The target is an N-acetyltransferase from Alphaproteobacteria.

Target sequence: MIDQTELRACSGDDLPGLKDLYAKAFPDEDLFPVVKELSGGDFPVLSIVATHAGEIVGHVAFTTCEVSPDGGEVSLLAPLCAAPRLHRQGIGSALVREGFKQLNEVGLSQVLVLGDPAYYSRFGFRPDDRIEPPYKLPDAWSEAWQSVQLRPDSAQTSGKLLVPPPWDSKALWAP

Starting nanobody, numbered sequentially along the chain: QVQLQESGGGLVQPGGSLRLSCAASGTTVKTNWMGWYRQAPGKERELVASIIFIGSIVYAESVEGRFTISRDNVKNTLYLQMNSLKPEDTAMYYCRDYDHDSWGQGTQVTVSS

Predicted starting complex, target first:
Amino acid sequence: MIDQTELRACSGDDLPGLKDLYAKAFPDEDLFPVVKELSGGDFPVLSIVATHAGEIVGHVAFTTCEVSPDGGEVSLLAPLCAAPRLHRQGIGSALVREGFKQLNEVGLSQVLVLGDPAYYSRFGFRPDDRIEPPYKLPDAWSEAWQSVQLRPDSAQTSGKLLVPPPWDSKALWAP
Amino acid sequence: QVQLQESGGGLVQPGGSLRLSCAASGTTVKTNWMGWYRQAPGKERELVASIIFIGSIVYAESVEGRFTISRDNVKNTLYLQMNSLKPEDTAMYYCRDYDHDSWGQGTQVTVSS
């Protein structure tokens, strides 16, 4: 019997577990349609699940996005969901670090997130002023739009983020 | 005028549960960057949990797996479900609306036998 958390690539068989995970984590929001589309869409997504005793307890997705006008590629970290049932597991951190490893292995070096700096700064995320979000964010969120370079000497892309259809909805980015 | 009113604190035994509520007016909980903070006696105010609009939730490591942040769009209320409470969770708990840099007055949670 495995008592430890295991990280692996998400597959189509994981959709029922992902539906349960997101319903528990976001009971007042219906994020599962976005998650489902990210898991089976026709665009580059790195999708990783965390399992414990065979049950899905965490998920992260990294969507490859183009930047206009220069055509560079960056990765968007969203969503990140952890429903840890064990004390001090650090499931969210493990998912992010595994994702960074795999992105680096395929040559992607610039990652963006819209999230609380109190959490994401631990991964080297800093406020970003080079990449414009697909929709204008509230001014109060400027510190939450963040980026990190996975390799210190890698080139930073600047411009407007072009997101695939699951993310191309104003409601996901702005009130 | 943004107003945030916390409730649901109280005295509870270790292992017990409480649900904190933050009723909001003059702002919209569903669409804003919202969070719960706490401040124990003699300590700095620290983040407990926050939720930002793009559906990303974060928790302090010390509460991960025990606490759940959520919101009710009809009641315009932010919640913190606190399970498996420990004496070290004893603190004043504050609701924050980041969009307006606004804080509630706080609700006391005391965990002791």

All structures and binding outcomes described here are computed predictions, not measurements.

The first round makes the replacement F53G in the binder's CDR2, after which the nanobody is predicted to bind more strongly. The phenylalanine lies against target W141, A171, L172 and W173, whereas glycine only grazes target E29 and W141. Elsewhere, binder T68 gains contact with target P27, and binder D99 with target A140. Removing the ring may let the nanobody settle more comfortably as a whole. F53G is carried forward in the incumbent, the best design so far.

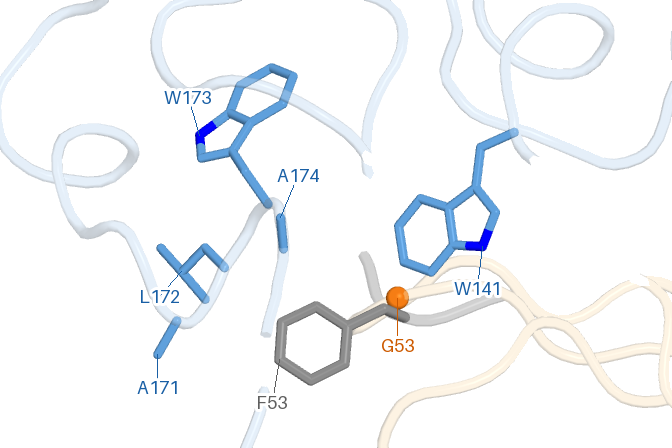
F53G beside target W141, A171, L172 and W173, with the old side chain in gray, the new residue in orange and target residues in blue. The close-ups each come from a single predicted structure, whose polar contacts are dashed; a bond that most other predictions lack is treated as absent in the text.

For the S50A variant, also in CDR2, we expect binding far weaker than the incumbent's. Binder S50 hydrogen-bonds to target D116, and with alanine the nanobody cannot be placed reliably. Since the replacement removes only a hydroxyl, the bond to this carboxylate is probably important. Serine stays.

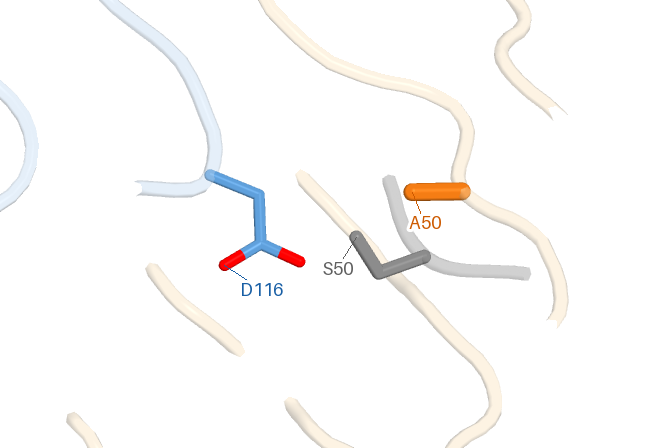
S50A beside target D116.

The computed result for W33F, in CDR1, is much weaker binding. Binder W33 hydrogen-bonds to target D116 and rests against D116, P117, W141 and A144. Phenylalanine still meets target D116 and W141, but it has a smaller surface and no ring NH to donate. Aromatic character alone appears insufficient, and tryptophan is retained.

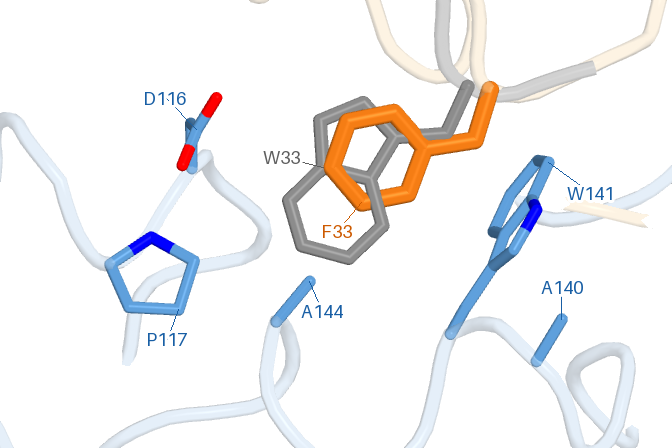
W33F among target D116, P117, W141 and A144.

The S50D/S56H/Y59R variant, altered throughout in CDR2, looks in prediction like a far worse binder than the incumbent. Binder S50 bonds to target D116 and binder S56 to the backbone of target L114, while binder Y59 only brushes target A25 and Y119. The variant has no dependable pose. An aspartate beside target D116 would invite charge repulsion, though the round cannot separate this from the other changes. None is kept.

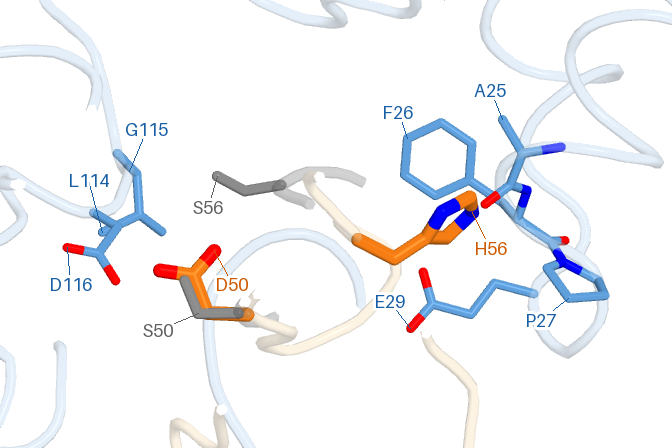
S56H and S50D, overlaid on the incumbent's pose, near target F26, E29, L114 and D116.

Following T31W in CDR1, the target is expected to be bound far less well than by the incumbent. Binder T31 touches target P175, and tryptophan preserves that contact while reaching target A171. These contacts do not explain the loss, but they show that touching more of the target need not help. Threonine remains.

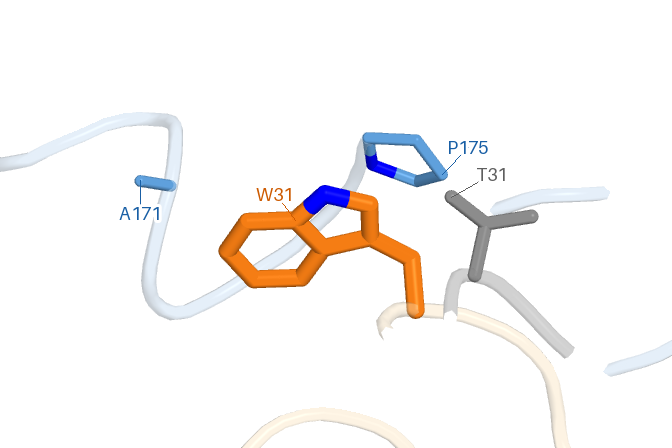
T31W next to target A171 and P175.

With W33M/G55V/D99W, a replacement in each CDR, the nanobody is predicted to bind much more weakly. In the incumbent, W33 bonds to target D116, the G55 backbone bonds to target E29, and D99 bonds to target W141 while lying against A140. The variant's position is uncertain, and it is set aside. Given W33F, losing the indole could suffice, although the other replacements may contribute.

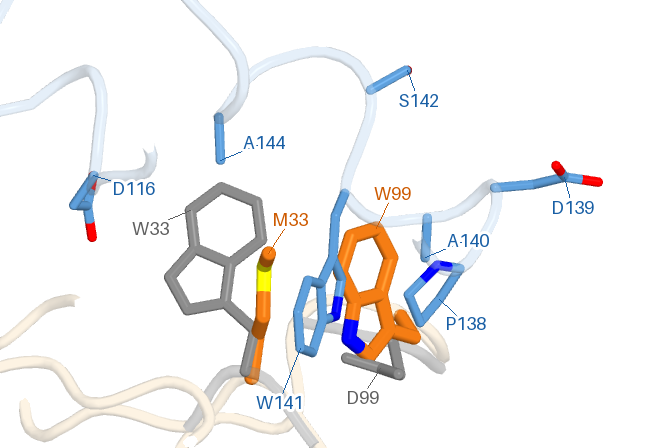
D99W and W33M, overlaid on the incumbent's pose, near target D116, A140, W141 and A144.

For G55P in CDR2, we expect binding on par with the incumbent's. Glycine's backbone hydrogen bond to target E29 gives way to packing of the proline ring against target F26, E29 and L31. Proline has no backbone NH, and its added nonpolar contact plausibly offsets the lost bond. The incumbent keeps glycine.

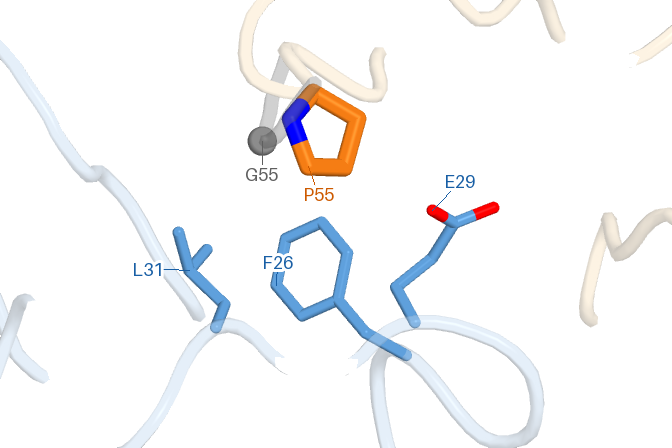
G55P among target F26, E29 and L31.

Computation gives much weaker binding for W33F/I54M, in CDR1 and CDR2. Phenylalanine touches target G115, D116, W141 and A144 but again lacks the bond to D116. Binder residue 54 leaves target E29, L31 and L172 for L114, W167 and W173.

The whole nanobody also shifts. Its Y37 now bonds to target D116 and its L47 meets target D116 and Y119, while its I52, S56 and V58 lose their respective interactions with target W141, L114 and D116. Because W33F is very costly alone, the round says little about methionine. Neither replacement is adopted.

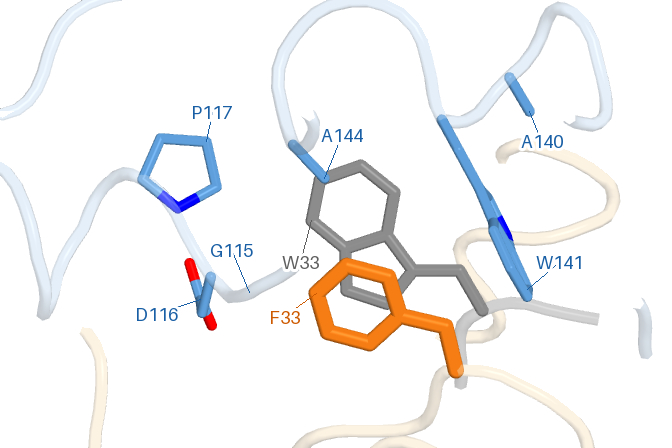
W33F, from W33F/I54M, among target G115, D116, W141 and A144.

As modelled, the D99V variant in CDR3 looks like a much poorer binder than the incumbent. The aspartate sits against target A140 and hydrogen-bonds to target W141, and with valine no trustworthy pose emerges. A hydrocarbon side chain cannot accept a hydrogen bond, which suggests that the polar interaction matters here. Aspartate is retained.

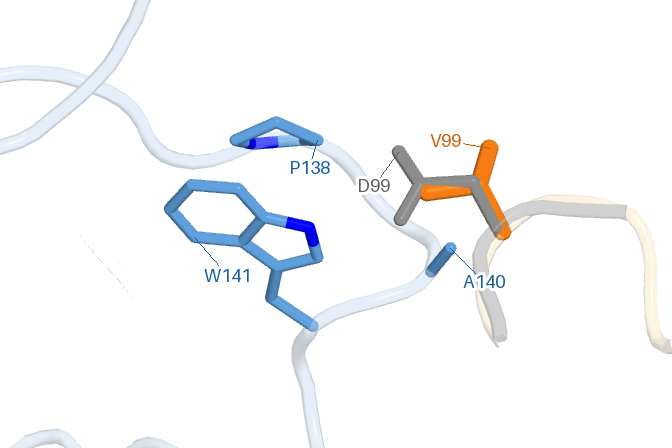
D99V, overlaid on the incumbent's pose, near target P138, A140 and W141.

After W33K/I57V, in CDR1 and CDR2, the target is predicted to be held far less well than by the incumbent. Binder W33 engages target D116 and its surroundings, binder I57 leans on target F26, and the variant cannot be positioned with confidence. Lysine could in principle pair with the aspartate, but a flexible chain is probably a poor substitute for a broad, rigid ring. The share due to valine is unknown, and both are dropped.

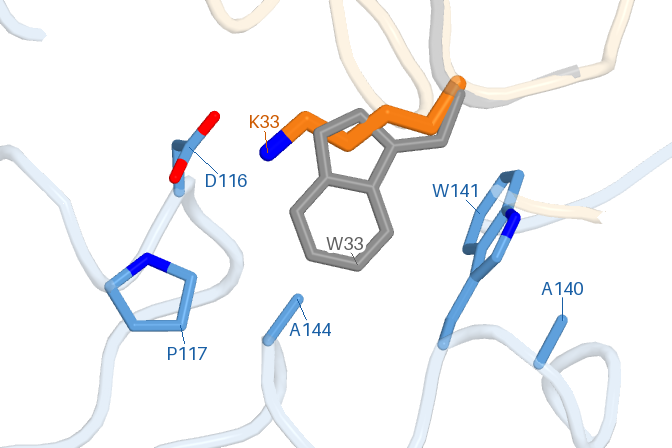
W33K, overlaid on the incumbent's pose, near target D116, P117, W141 and A144.

Following I54M/G55P/Y98R, in CDR2 and CDR3, the nanobody is predicted to bind more strongly. Where isoleucine touches target E29, L31 and L172, the longer, pliable methionine reaches a hydrophobic group formed by target A78, L114, W167, L172 and W173, and its backbone bonds to that of L172. Proline again exchanges the bond to target E29 for packing on F26, E29 and L31. Arginine turns the tyrosine's hydrogen bond to target D116 into a salt bridge.

Since G55P alone changes little, the gain may come from methionine, arginine or the combination. All three replacements enter the incumbent.

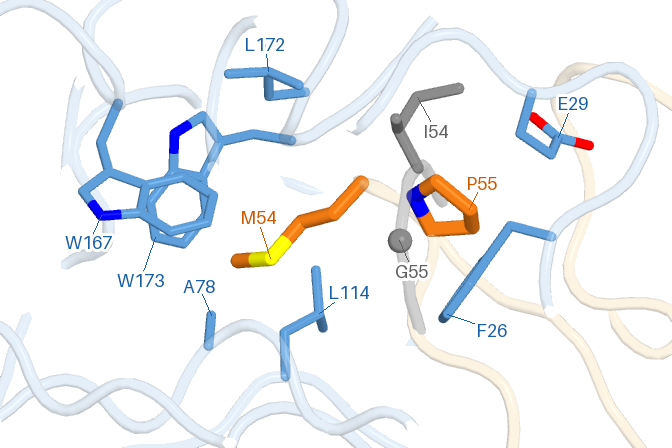
I54M and G55P among target F26, E29, L114, W167, L172 and W173.

For G53S/P55T, both in CDR2, we expect stronger binding than the incumbent's. Binder G53 only skims target L114, W141, L172 and W173, whereas serine rests on W141 and bonds to the L172 backbone. Threonine keeps the proline's contact with target L31 and trades F26 and E29 for W167 and L172.

The neighbours adjust as well. Binder I51 gains target E29, and binder M54 gains target E29 and D30 while giving up A78, W167 and its backbone bond to L172. Serine may supply a polar contact without the bulk of the original phenylalanine, but neither replacement is tested alone. Both are carried forward.

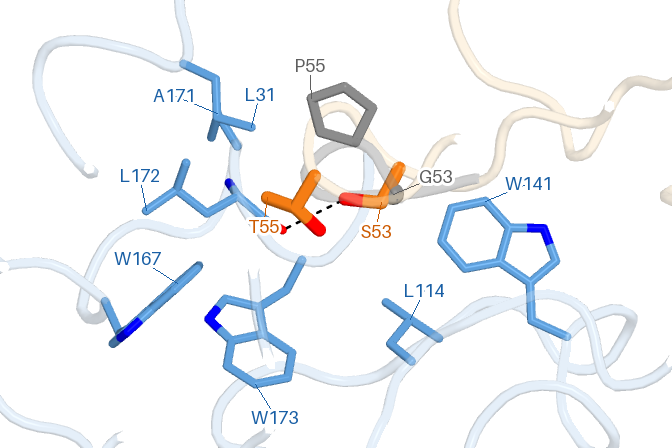
P55T and G53S among target L31, W141, W167 and L172.

The computed outcome of I51N, in CDR2, is weaker binding. Isoleucine lies against target E29, while asparagine finds no lasting partner on the target. Also lost are the bond from binder S53 to target L172, the contact of binder M54 with target D30, and the salt bridge from binder R71 to target E29. The isoleucine, which is kept, may therefore help hold the loop and nearby framework in place.

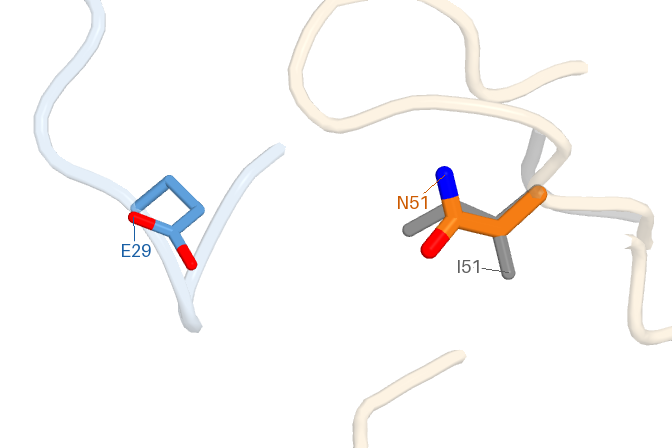
I51N beside target E29.

The N32W/I52Q/S56L variant, spanning CDR1 and CDR2, is modelled as a far worse binder than the incumbent. Binder N32 scarcely reaches target W141, but binder I52 fits against target G115 and W141, and binder S56 bonds to the target L114 backbone. No reliable arrangement is found for the variant, which is discarded. Added bulk, a polar group in place of isoleucine and the missing hydroxyl are all possible causes.

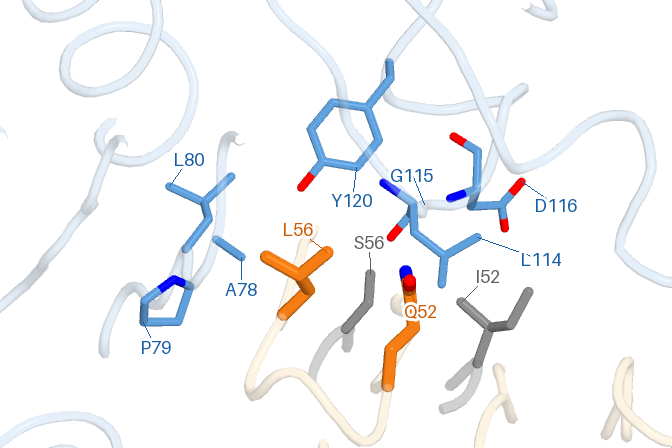
S56L and I52Q near target L114, G115, D116 and Y120.

With W33Y/S50K/I57F, in the same two loops, the target is expected to be bound much less well than by the incumbent. Binder W33 and S50 both hydrogen-bond to target D116, and binder I57 contacts target F26. The variant has no well-defined pose. Tyrosine and lysine can donate hydrogen bonds, but perhaps not with the geometry this site needs, and the effect of phenylalanine is not isolated. The incumbent stands.

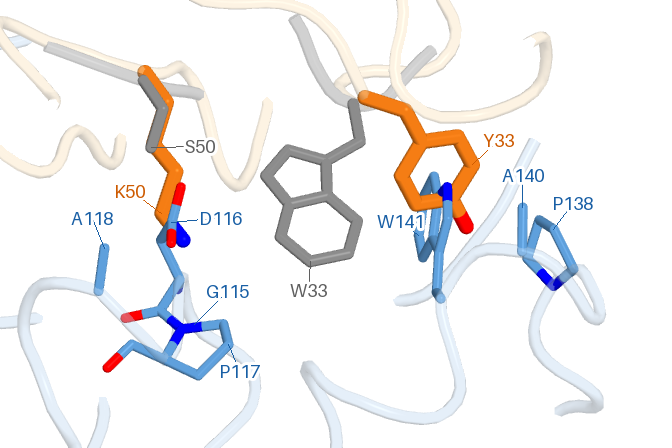
W33Y and S50K, overlaid on the incumbent's pose, near target D116, P117, A118 and W141.

Following S53W/M54I/I57T in CDR2, the nanobody is predicted to bind far more weakly. Tryptophan keeps the bond to the target L172 backbone and spreads over target A78, L114, W141, W167 and W173. Isoleucine meets target W167 and L172 in place of methionine's E29, D30, A171 and L172, and threonine preserves the contact with target F26. Binder T55 gains target P79 but loses W167, while binder L47 and I51 part from target A118 and E29, respectively.

As the first round also suggests, a large ring at binder position 53 may gain local contact at the expense of the wider fit, though the accompanying replacements could share responsibility. None is retained.

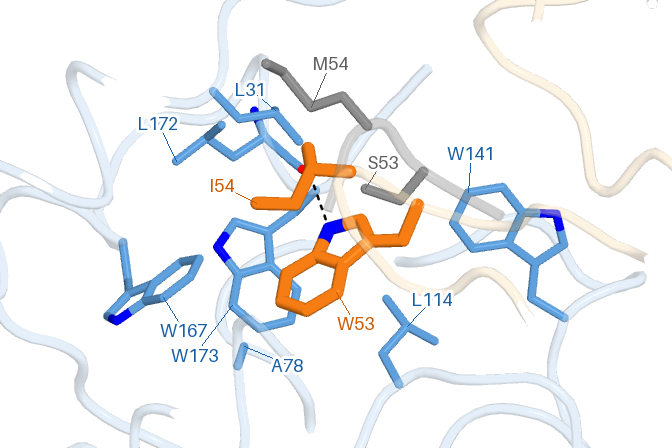
S53W and M54I among target A78, L114, W141, W167, L172 and W173.

For T55N/D99P, in CDR2 and CDR3, we expect binding much weaker than the incumbent's. Binder T55 nestles against target L31, W167 and L172, and binder D99 engages target A140 and W141. The variant cannot be placed with any certainty. Proline removes the carboxylate, as D99V does, and asparagine may suit the threonine's nonpolar surroundings poorly. The incumbent is unchanged.

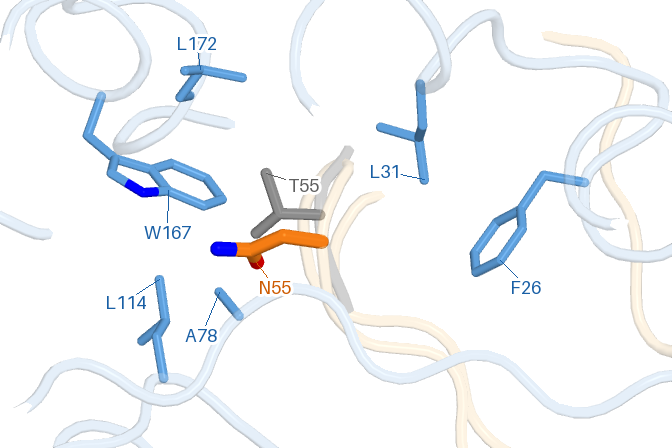
T55N near target F26, L31, W167 and L172.

Computation gives far weaker binding for S53P in CDR2. Proline still touches target W141 but loses the serine's bond to the target L172 backbone. Binder M54 gains a backbone bond to target E29 while leaving D30 and A171, and binder I51 loses target E29. New contacts of binder T55 with target L114 and binder R71 with target D28 evidently do not compensate. Since glycine is tolerated without a hydroxyl, proline's constraint on the backbone is a likely part of the cost. Serine stays.

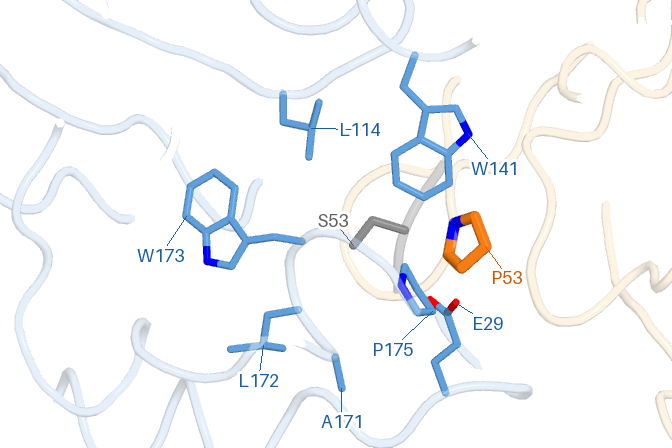
S53P among target E29, W141, A171 and L172.

The best design overall is the incumbent established by G53S/P55T. It differs from the start by F53S/I54M/G55T/Y98R and is predicted to bind far better, with a confidently modelled interface.

Final sequence: QVQLQESGGGLVQPGGSLRLSCAASGTTVKTNWMGWYRQAPGKERELVASIISMTSIVYAESVEGRFTISRDNVKNTLYLQMNSLKPEDTAMYYCRDRDHDSWGQGTQVTVSS

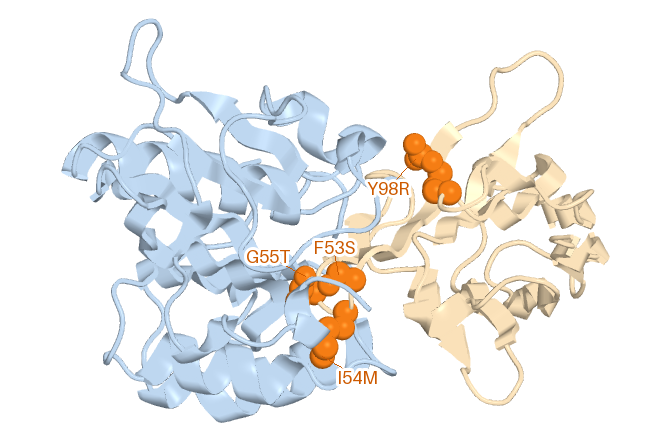
The final complex, with the target in pale blue, the binder in pale orange and the side chains that differ from the start as orange spheres.

The predictions favor a binder that meets target D116 with the indole of W33 and the hydroxyl of S50, and target W141 with the carboxylate of D99. The single replacement tried at each of these positions removes a hydrogen bond and is very costly. Arginine at binder position 98 is compatible with this acidic surface, pairing with target D116 when introduced and with target E143 in the final design, although its own contribution is not isolated.

In CDR2, the predictions favor a small residue at position 53, either glycine or a serine able to bond to the target L172 backbone. Methionine at 54 and threonine at 55, each adopted alongside other replacements, cover the target surface around E29, L31, W167 and L172. Binder position 51 prefers hydrophobic isoleucine to asparagine. Binder I52, S56 and I57, facing target W141, L114 and F26 respectively, seem worth preserving, though that evidence comes only from combined replacements.

The predictions disfavor large aromatic rings or proline at binder position 53, tryptophan at 31, and the loss of the hydrogen-bonding groups at 33, 50 and 99. Against this target, they reward well-placed polar groups and a closely fitting CDR2 more than added bulk.